Nanobody design against Sphingomonas TonB

The target is the energy transducer TonB from Sphingomonas, possibly a single domain of it: PAPPAPPAPPAPPAPPTVSKAAGLRGNPGQYFGPDAYPPSAQREGAEGRVSAKLSIGTDGRVTDCSILSSSGNRALDDATCRISKARVRFTPAQDAAGNPIASSYTLNIRWQLPQE

The starting nanobody, numbered sequentially like the target: QVQLVESGGGLVQAGGSLRLSCAASGLEFPPPAMGWFRQAPGKEREFVAAIYWDGRAEYADSVKGRFTISRDNSKNTQYLQMNSLKPEDTAVYYCAAPTEITVGGPPEFDYWGQGTQVTVSS

Co-folded model of the target and the binder:
């Protein structure tokens, strides 16, 4: 007789139900002000738009940052993630019971050199 | 594609109230700010109110104390509660949102709704 088939692997756990989305805290200009421009990008005259996915922990801190759409300049992309991880804070997302839960947020940055 | 859809406009007598809604789709909610602007016939579009991503609100002087902006992040919707309406409030009201943070330059409201008419009769 054939041996019994192995049991199916367990289903992955369901994600928590989000009742309240994460909210950015503070003034974004404090973190992405004019002094945020990387000096190498400024010297090259580099500009561009970055779209980054931020992972937000239950304490509202950015735990990870991945580039969804590059500016075309590595210094600008790196600065977007570095500043997000170091300085940007959130009110964390909540489930229906009000418990903080992990979540994500898409951050869009336009790097624009000052006009004369 | 980002869409902002206003609703709740209409005809109301002076002293009355209306609540405008703006449902957003295609953008990460909340954006850095959401706002209301209005344009009366023959006039330039003017700022009415904004709610920022930390929940703080800002109002034009002409509407302070009468209008209240609020936001429901679970429904991707902002609201403008308009009380003690005056004929001078008659305008097309537009919902607006910036979707990006600008480094090196001023923020801009990049996306606009089609508008909802508010008419206040005397």
């Amino acid at each position: 007789p054939a041996p019994p088939a192995p049991p199916a692997p367990p289903a992955p756990p369901a994600p928590p139900t989000v009742s309240k989305a994460a909210g950015l805290r503070g003034n974004p200009g404090q973190y992405f002000g004019p002094d945020a421009y990387p000096p190498s990008a400024q010297r090259e005259g580099a500009e561009g738009r970055v779209s980054a996915k931020l992972s937000i922990g239950t304490d509202g801190r950015v735990t990870d940052c991945s580039i969804l759409s590059s500016s075309g300049n590595r210094a600008l992309d790196d600065a977007t993630c570095r500043i997000s991880k170091a300085r940007v804070r959130f009110t964390p997302a909540q489930d229906a019971a009000g418990n903080p839960i992990a979540s994500s947020y898409t951050l869009n940055i336009r790097w624009q050199l000052p006009q004369e | 594609q980002v869409q902002l859809v206003e609703s709740g406009g209409g005809l109301v007598q002076a002293g009355g109230s209306l609540r405008l809604s703006c449902a957003a789709s295609g953008l990460e909610f909340p954006p850095p700010a959401m706002g209301w602007f209005r344009q009366a016939p023959g006039k330039e579009r003017e700022f009415v109110a904004a709610i920022y991503w930390d929940g703080r609100a800002e109002y034009a002087d002409s509407v302070k104390g009468r209008f209240t902006i609020s936001r429901d992040n679970s429904k991707n919707t902002q609201y403008l509660q308009m009380n003690s309406l005056k004929p001078e409030d008659t305008a097309v009201y537009y919902c607006a949102a910036p979707t990006e943070i600008t480094v090196g330059g001023p923020p801009e409201f990049d996306y606009w709704g089609q508008g909802t008419q508010v008419t206040v009769s005397s």

All structures and binding effects described here are predicted by computation, and none has been measured.

The first variant is F29→S/W53→Y. In the binder, CDR1's F29 grazes TonB's A21, while CDR2's W53 lies along TonB's L24 to P28 and hydrogen-bonds to the G26 backbone. This variant is predicted to outperform the starting design and becomes the baseline. S29 rests on TonB's Y105 and bonds to the T106 backbone, and Y53 shifts to TonB's G23 and T91, bonding to the A21 backbone. Both new hydroxyls may find backbone partners, so either swap could be responsible.

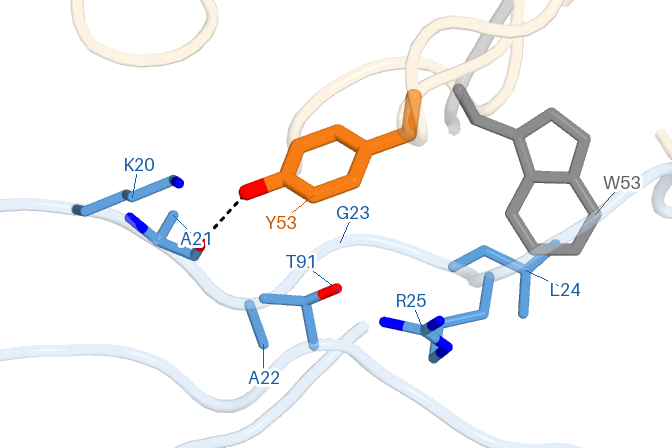
W53→Y beside TonB's A21, G23, L24 and T91, with the old side chain gray, the new one orange and target residues blue. Throughout, dashed lines are the polar contacts of just the one model drawn; a bond that most other predictions lack is treated as absent in the text.

Next is E28→S/V103→Q. E28 hydrogen-bonds to TonB's T106, and V103, in CDR3, sits against TonB's F32 and W111 while pairing backbones with R110 and Q112. The prediction: essentially no change in binding, so the baseline stays. S28 loses touch with the target. Q103 reaches TonB's Y37 and bonds to the F32 and G33 backbones but gives up the Q112 pairing, so gains and losses may cancel.

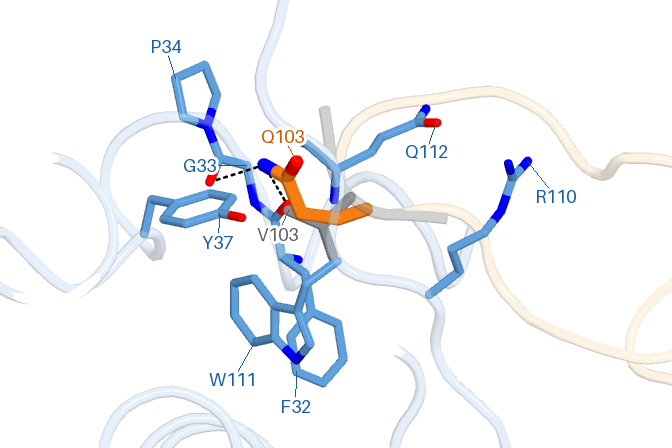
V103→Q among TonB's F32, G33, Y37 and W111.

Y52→V replaces a CDR2 ring that lies on TonB's N27 and P28 and hydrogen-bonds to N27. Compared with the baseline, it produces tighter predicted binding and is kept. V52 only brushes TonB's G26 and P28, while the binder's P30 gains contact with TonB's Y105. The local contacts do not explain the gain, though removing bulk may let the binder seat better.

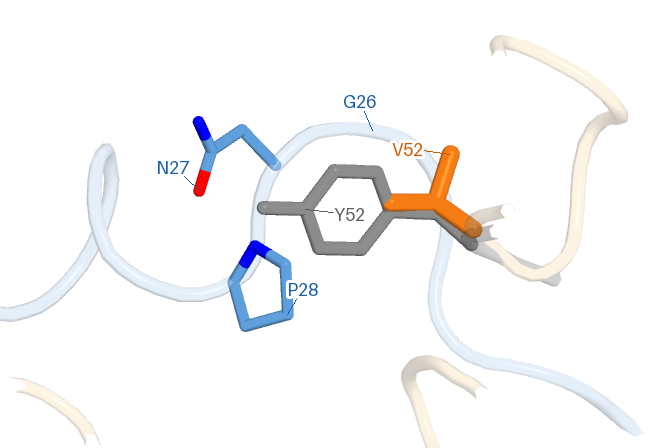
Y52→V next to TonB's G26, N27 and P28.

P32→L/P98→A removes two prolines, one in CDR1 touching TonB's helical P28 and one in CDR3 with no lasting target contact. Set against the baseline, the variant's computed binding is far superior, and both swaps carry forward. L32 covers TonB's L24 as well as P28, and the binder's framework residue N73 meets TonB's K20. Leucine plausibly fills a hydrophobic patch, but A98, though still out of contact, may help by freeing the CDR3 backbone.

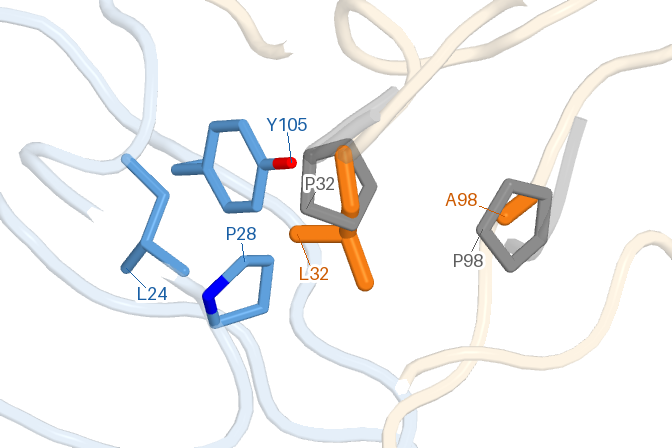
P32→L/P98→A with TonB's L24, P28 and Y105.

T102→I changes a CDR3 residue resting on TonB's Q112. When it is introduced, predicted binding declines, and the baseline is unchanged. I102 adds contact with TonB's R110, but the binder's L32 comes away from TonB's L24 and P28, which may outweigh the local gain.

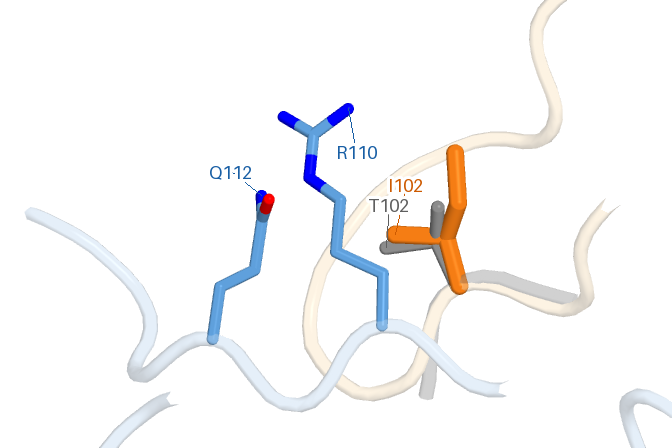
T102→I beside TonB's R110 and Q112.

R56→G/T102→I pairs the same swap, over TonB's Q112, with removal of a CDR2 arginine that hydrogen-bonds to TonB's N27. The binder carrying both is predicted to outperform the baseline and replaces it. G56 makes no lasting contact and I102 again spans TonB's R110 and Q112. The binder's V52 and D54 settle onto TonB's G26 and R25, and its E100 forms a salt bridge with R110. Since I102 alone was unfavorable, G56 probably matters, perhaps by letting CDR2 move closer, but it is never tested by itself.

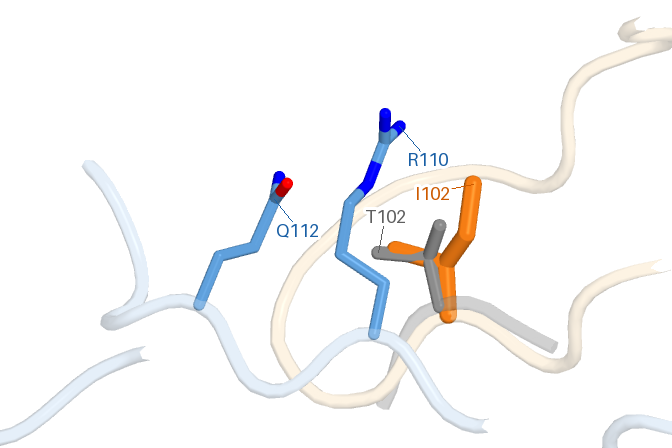
T102→I with TonB's R110 and Q112.

L32→E/I101→V alters two hydrophobic residues: L32 on TonB's L24 and P28, and CDR3's I101 on TonB's P28, F32, L107 and I109. The computed result: a far worse binder, which is dropped. E32 loses the L24 contact, and V101 keeps its backbone bonds but no longer reaches F32 or L107. A charge on a nonpolar patch and a shortened anchor could each be costly.

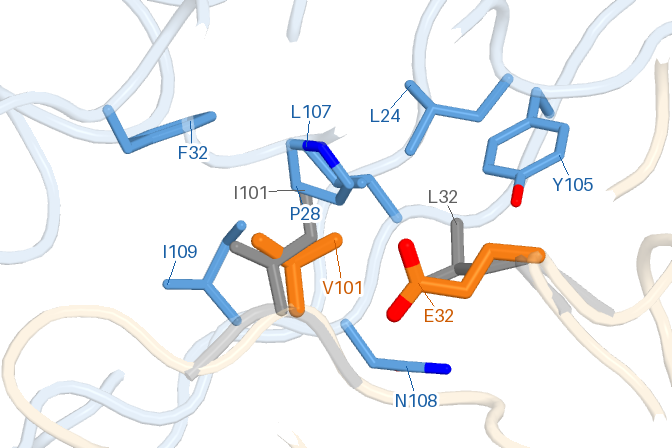
L32→E/I101→V facing TonB's L24, P28, F32, L107 and I109.

S29→T/D54→E enlarges two polar residues. S29 touches TonB's Y105 and bonds to the T106 backbone, while D54 lies against TonB's R25 and bonds to the G26 backbone. Relative to the baseline, the pair produces much looser predicted binding and is not kept. T29 lacks the T106 bond, and E54 leaves R25 for TonB's T91, though its backbone bonds to G26. Either site may be too closely fitted for an extra carbon.

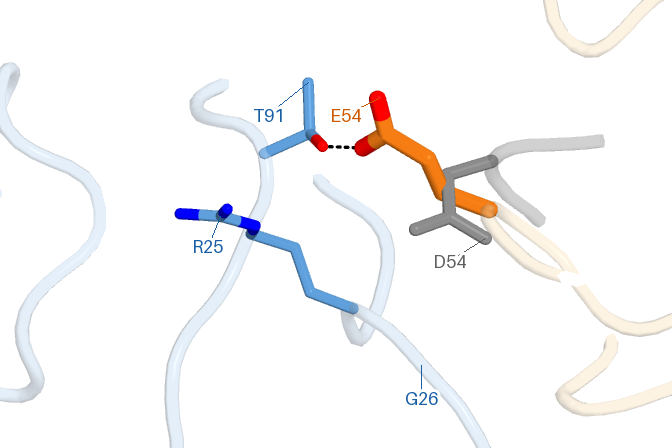
D54→E near TonB's R25, G26 and T91.

S29→M changes only the serine at TonB's Y105 and T106. Its modelled binding proves far inferior to the baseline's, and serine stays. M29 still touches Y105 but loses the T106 bond, and the binder's P30, Y53 and N73 each lose a contact. A long side chain without a hydroxyl appears to disturb the seating well beyond its own site.

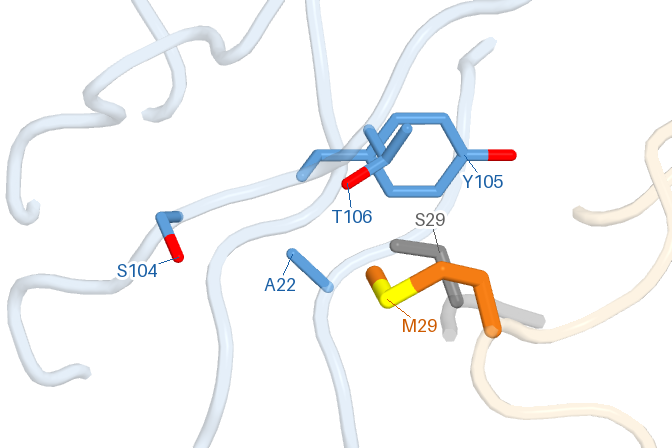
S29→M beside TonB's A22, Y105 and T106.

V52→Y/Y53→W restores two original CDR2 residues. V52 touches TonB's G26, and Y53 bonds to the A21 backbone while resting on A22, G23 and T91. With these swaps, predicted binding declines steeply, so neither is kept. Y52 regains TonB's N27 and P28, but W53 loses the A21 bond and the A22 contact. Two bulkier neighbors may fit this target loop poorly.

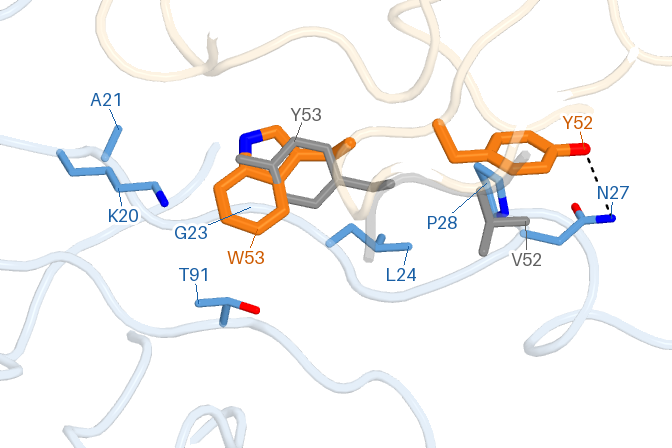
V52→Y/Y53→W against TonB's A21, G23, N27, P28 and T91.

D54→R/I102→Y replaces the aspartate at TonB's R25 and G26 and the isoleucine on TonB's R110 and Q112. This binder is predicted to underperform the baseline by a wide margin and is discarded. R54 turns to TonB's T91, Y102 retains only R110, and the binder's Y53 loses its A21 bond. Repulsion from R25 is plausible, although the ring at 102 may share the blame.

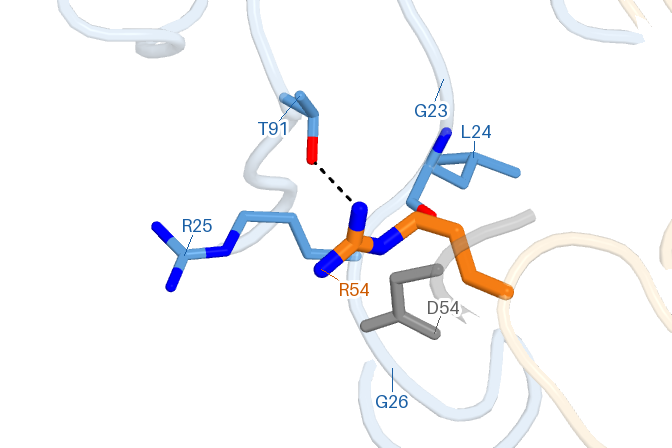
D54→R near TonB's R25, G26 and T91.

Y53→W/I102→T reverts the tyrosine bonded to TonB's A21 and the isoleucine spanning R110 and Q112. The prediction: a much worse binder, leaving the baseline in place. W53 lies on TonB's A21 to G23 without the hydrogen bond, T102 hardly reaches its partners, and the binder's E100 loses its salt bridge to R110. Both CDR2 and CDR3 seem to loosen.

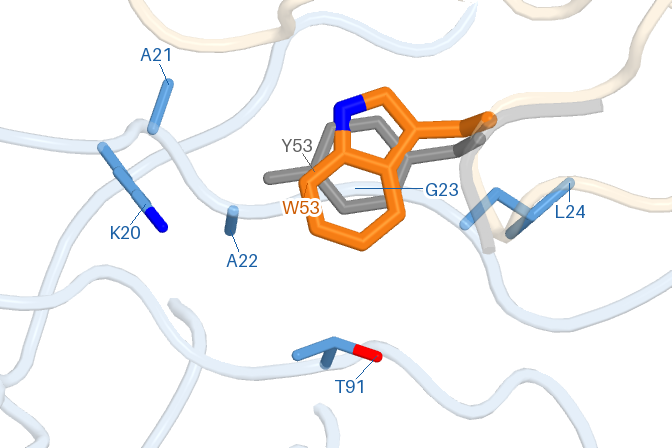
Y53→W beside TonB's A21, A22, G23 and T91.

S29→N/L32→I alters CDR1 where it meets TonB's Y105 and T106, and L24 and P28, respectively. Compared with the baseline, it gives looser computed binding and is set aside. N29 preserves the T106 bond and I32 keeps both partners, but the binder's P30 loses its packing and backbone bond with TonB's Y105. Side-chain shape may therefore matter for positioning the neighboring proline.

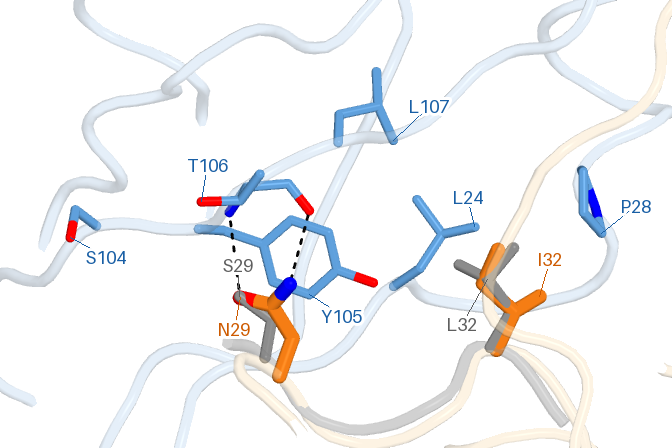
S29→N/L32→I with TonB's L24, P28, Y105 and T106.

D54→Q changes only the aspartate at TonB's R25 and G26. Set against the baseline, its predicted binding is far inferior, and aspartate stays. Q54 abandons both partners to bond with TonB's T91, as the glutamate and arginine side chains did. Because the glutamate variant also fared badly, short reach probably matters here, beyond any benefit of negative charge.

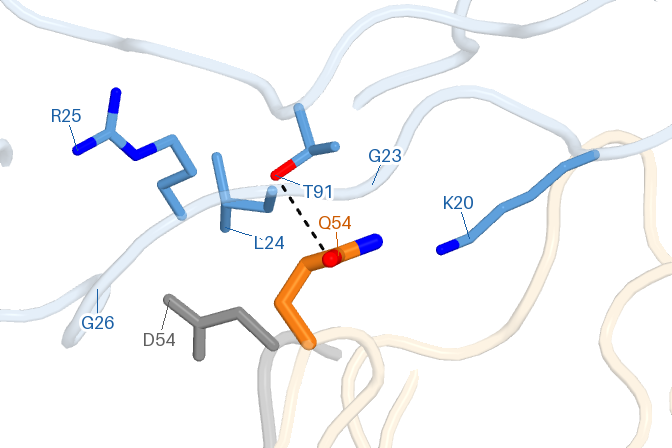
D54→Q near TonB's R25, G26 and T91.

P31→M/G105→S changes binder residues in CDR1 and CDR3 that only skim TonB's Y105 and Q112, respectively. When the pair is introduced, modelled binding falls sharply, and it is not adopted. M31 has no lasting contact and S105 remains marginal, yet the binder's L32 loses TonB's L24 and P28. Proline and glycine have unusual backbone preferences, so either may be holding its loop in shape.

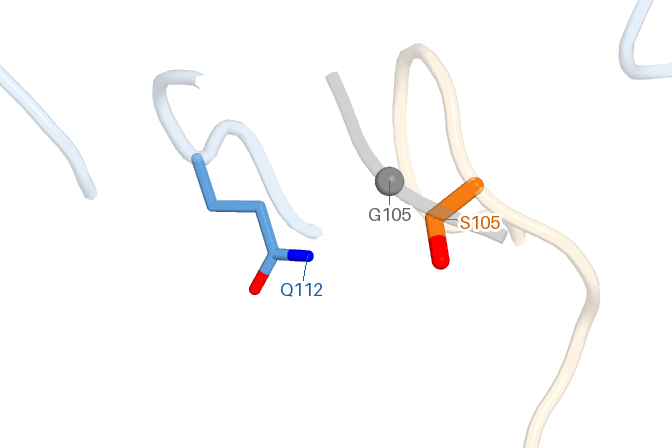
G105→S beside TonB's Q112.

Y53→W alone replaces the tyrosine that bonds to TonB's A21 and touches A22, G23 and T91. It is predicted to underperform the baseline, so tyrosine stays. W53 spreads over TonB's A21 to L24 but loses the bond and T91, while the binder's V52 and D54 slip off G26 and R25. Tyrosine's hydroxyl and narrower ring seem to fit better. The drop is smaller than with V52→Y or I102→T added, suggesting those swaps carry their own costs.

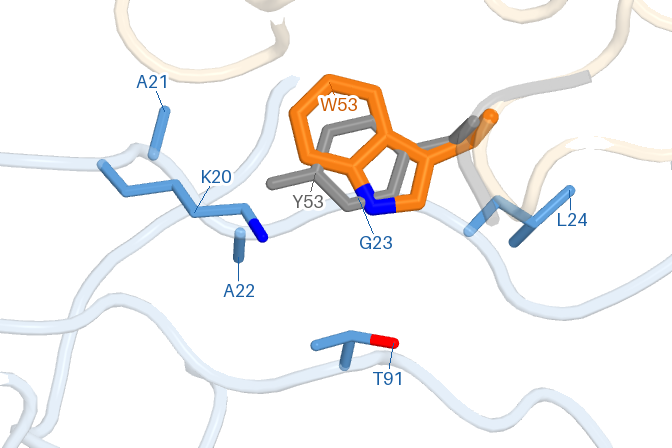
Y53→W along TonB's A21, A22, G23, L24 and T91.

Y53→D/I101→V shrinks that tyrosine on TonB's A21 to G23, along with the isoleucine on TonB's P28, F32, L107 and I109. The computed outcome: a far worse binder, also dropped. D53 keeps G23 and bonds to TonB's L24 backbone but loses A21, A22 and T91, and V101 again falls short of L107. Lost packing at either site could account for the decline.

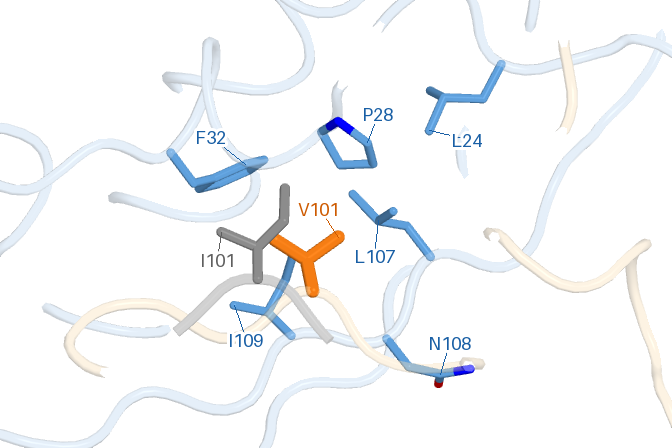
I101→V among TonB's P28, F32, L107 and I109.

The best design carries F29→S/P32→L/Y52→V/W53→Y/R56→G/P98→A/T102→I. It has a confidently modelled interface and is predicted to bind far better than the start: QVQLVESGGGLVQAGGSLRLSCAASGLESPPLAMGWFRQAPGKEREFVAAIVYDGGAEYADSVKGRFTISRDNSKNTQYLQMNSLKPEDTAVYYCAAATEIIVGGPPEFDYWGQGTQVTVSS

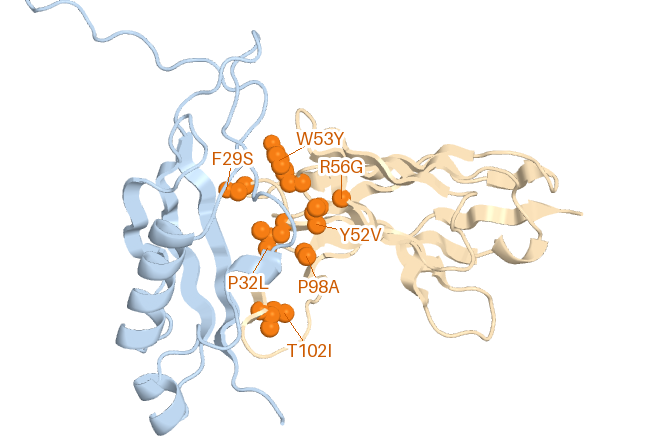
The final complex, with TonB pale blue, the binder pale orange and side chains that differ from the start as orange spheres.

The predictions favor a binder whose CDR3 pairs backbones with TonB's strand from N108 to Q112. On the binder, I101 and V103 supply hydrophobic packing, I102 covers TonB's R110 and Q112, and the acidic E100 and E108 form salt bridges, both with R110 and E100 also with R49. Position 103 can take glutamine in the one pairing tried, and I102 is favored only with G56 present.

In CDR1, the predictions favor a small hydrogen-bonding serine at 29 for TonB's T106 backbone, P30 against Y105, and leucine at 32 over L24 and P28. Along TonB's A21 to G26 loop, they favor a compact valine at 52, tyrosine at 53 and a short aspartate at 54.

The clearest swaps to avoid, each tested alone, are methionine at 29, glutamine at 54, tryptophan at 53 and a return to tyrosine at 52. Evidence from paired swaps also cautions against a charge at 32 or 53, other long side chains at 54, shortening I101, and replacing the binder's P31 and G105. Throughout, a new contact is worth little in these predictions if its neighbors lose their seating.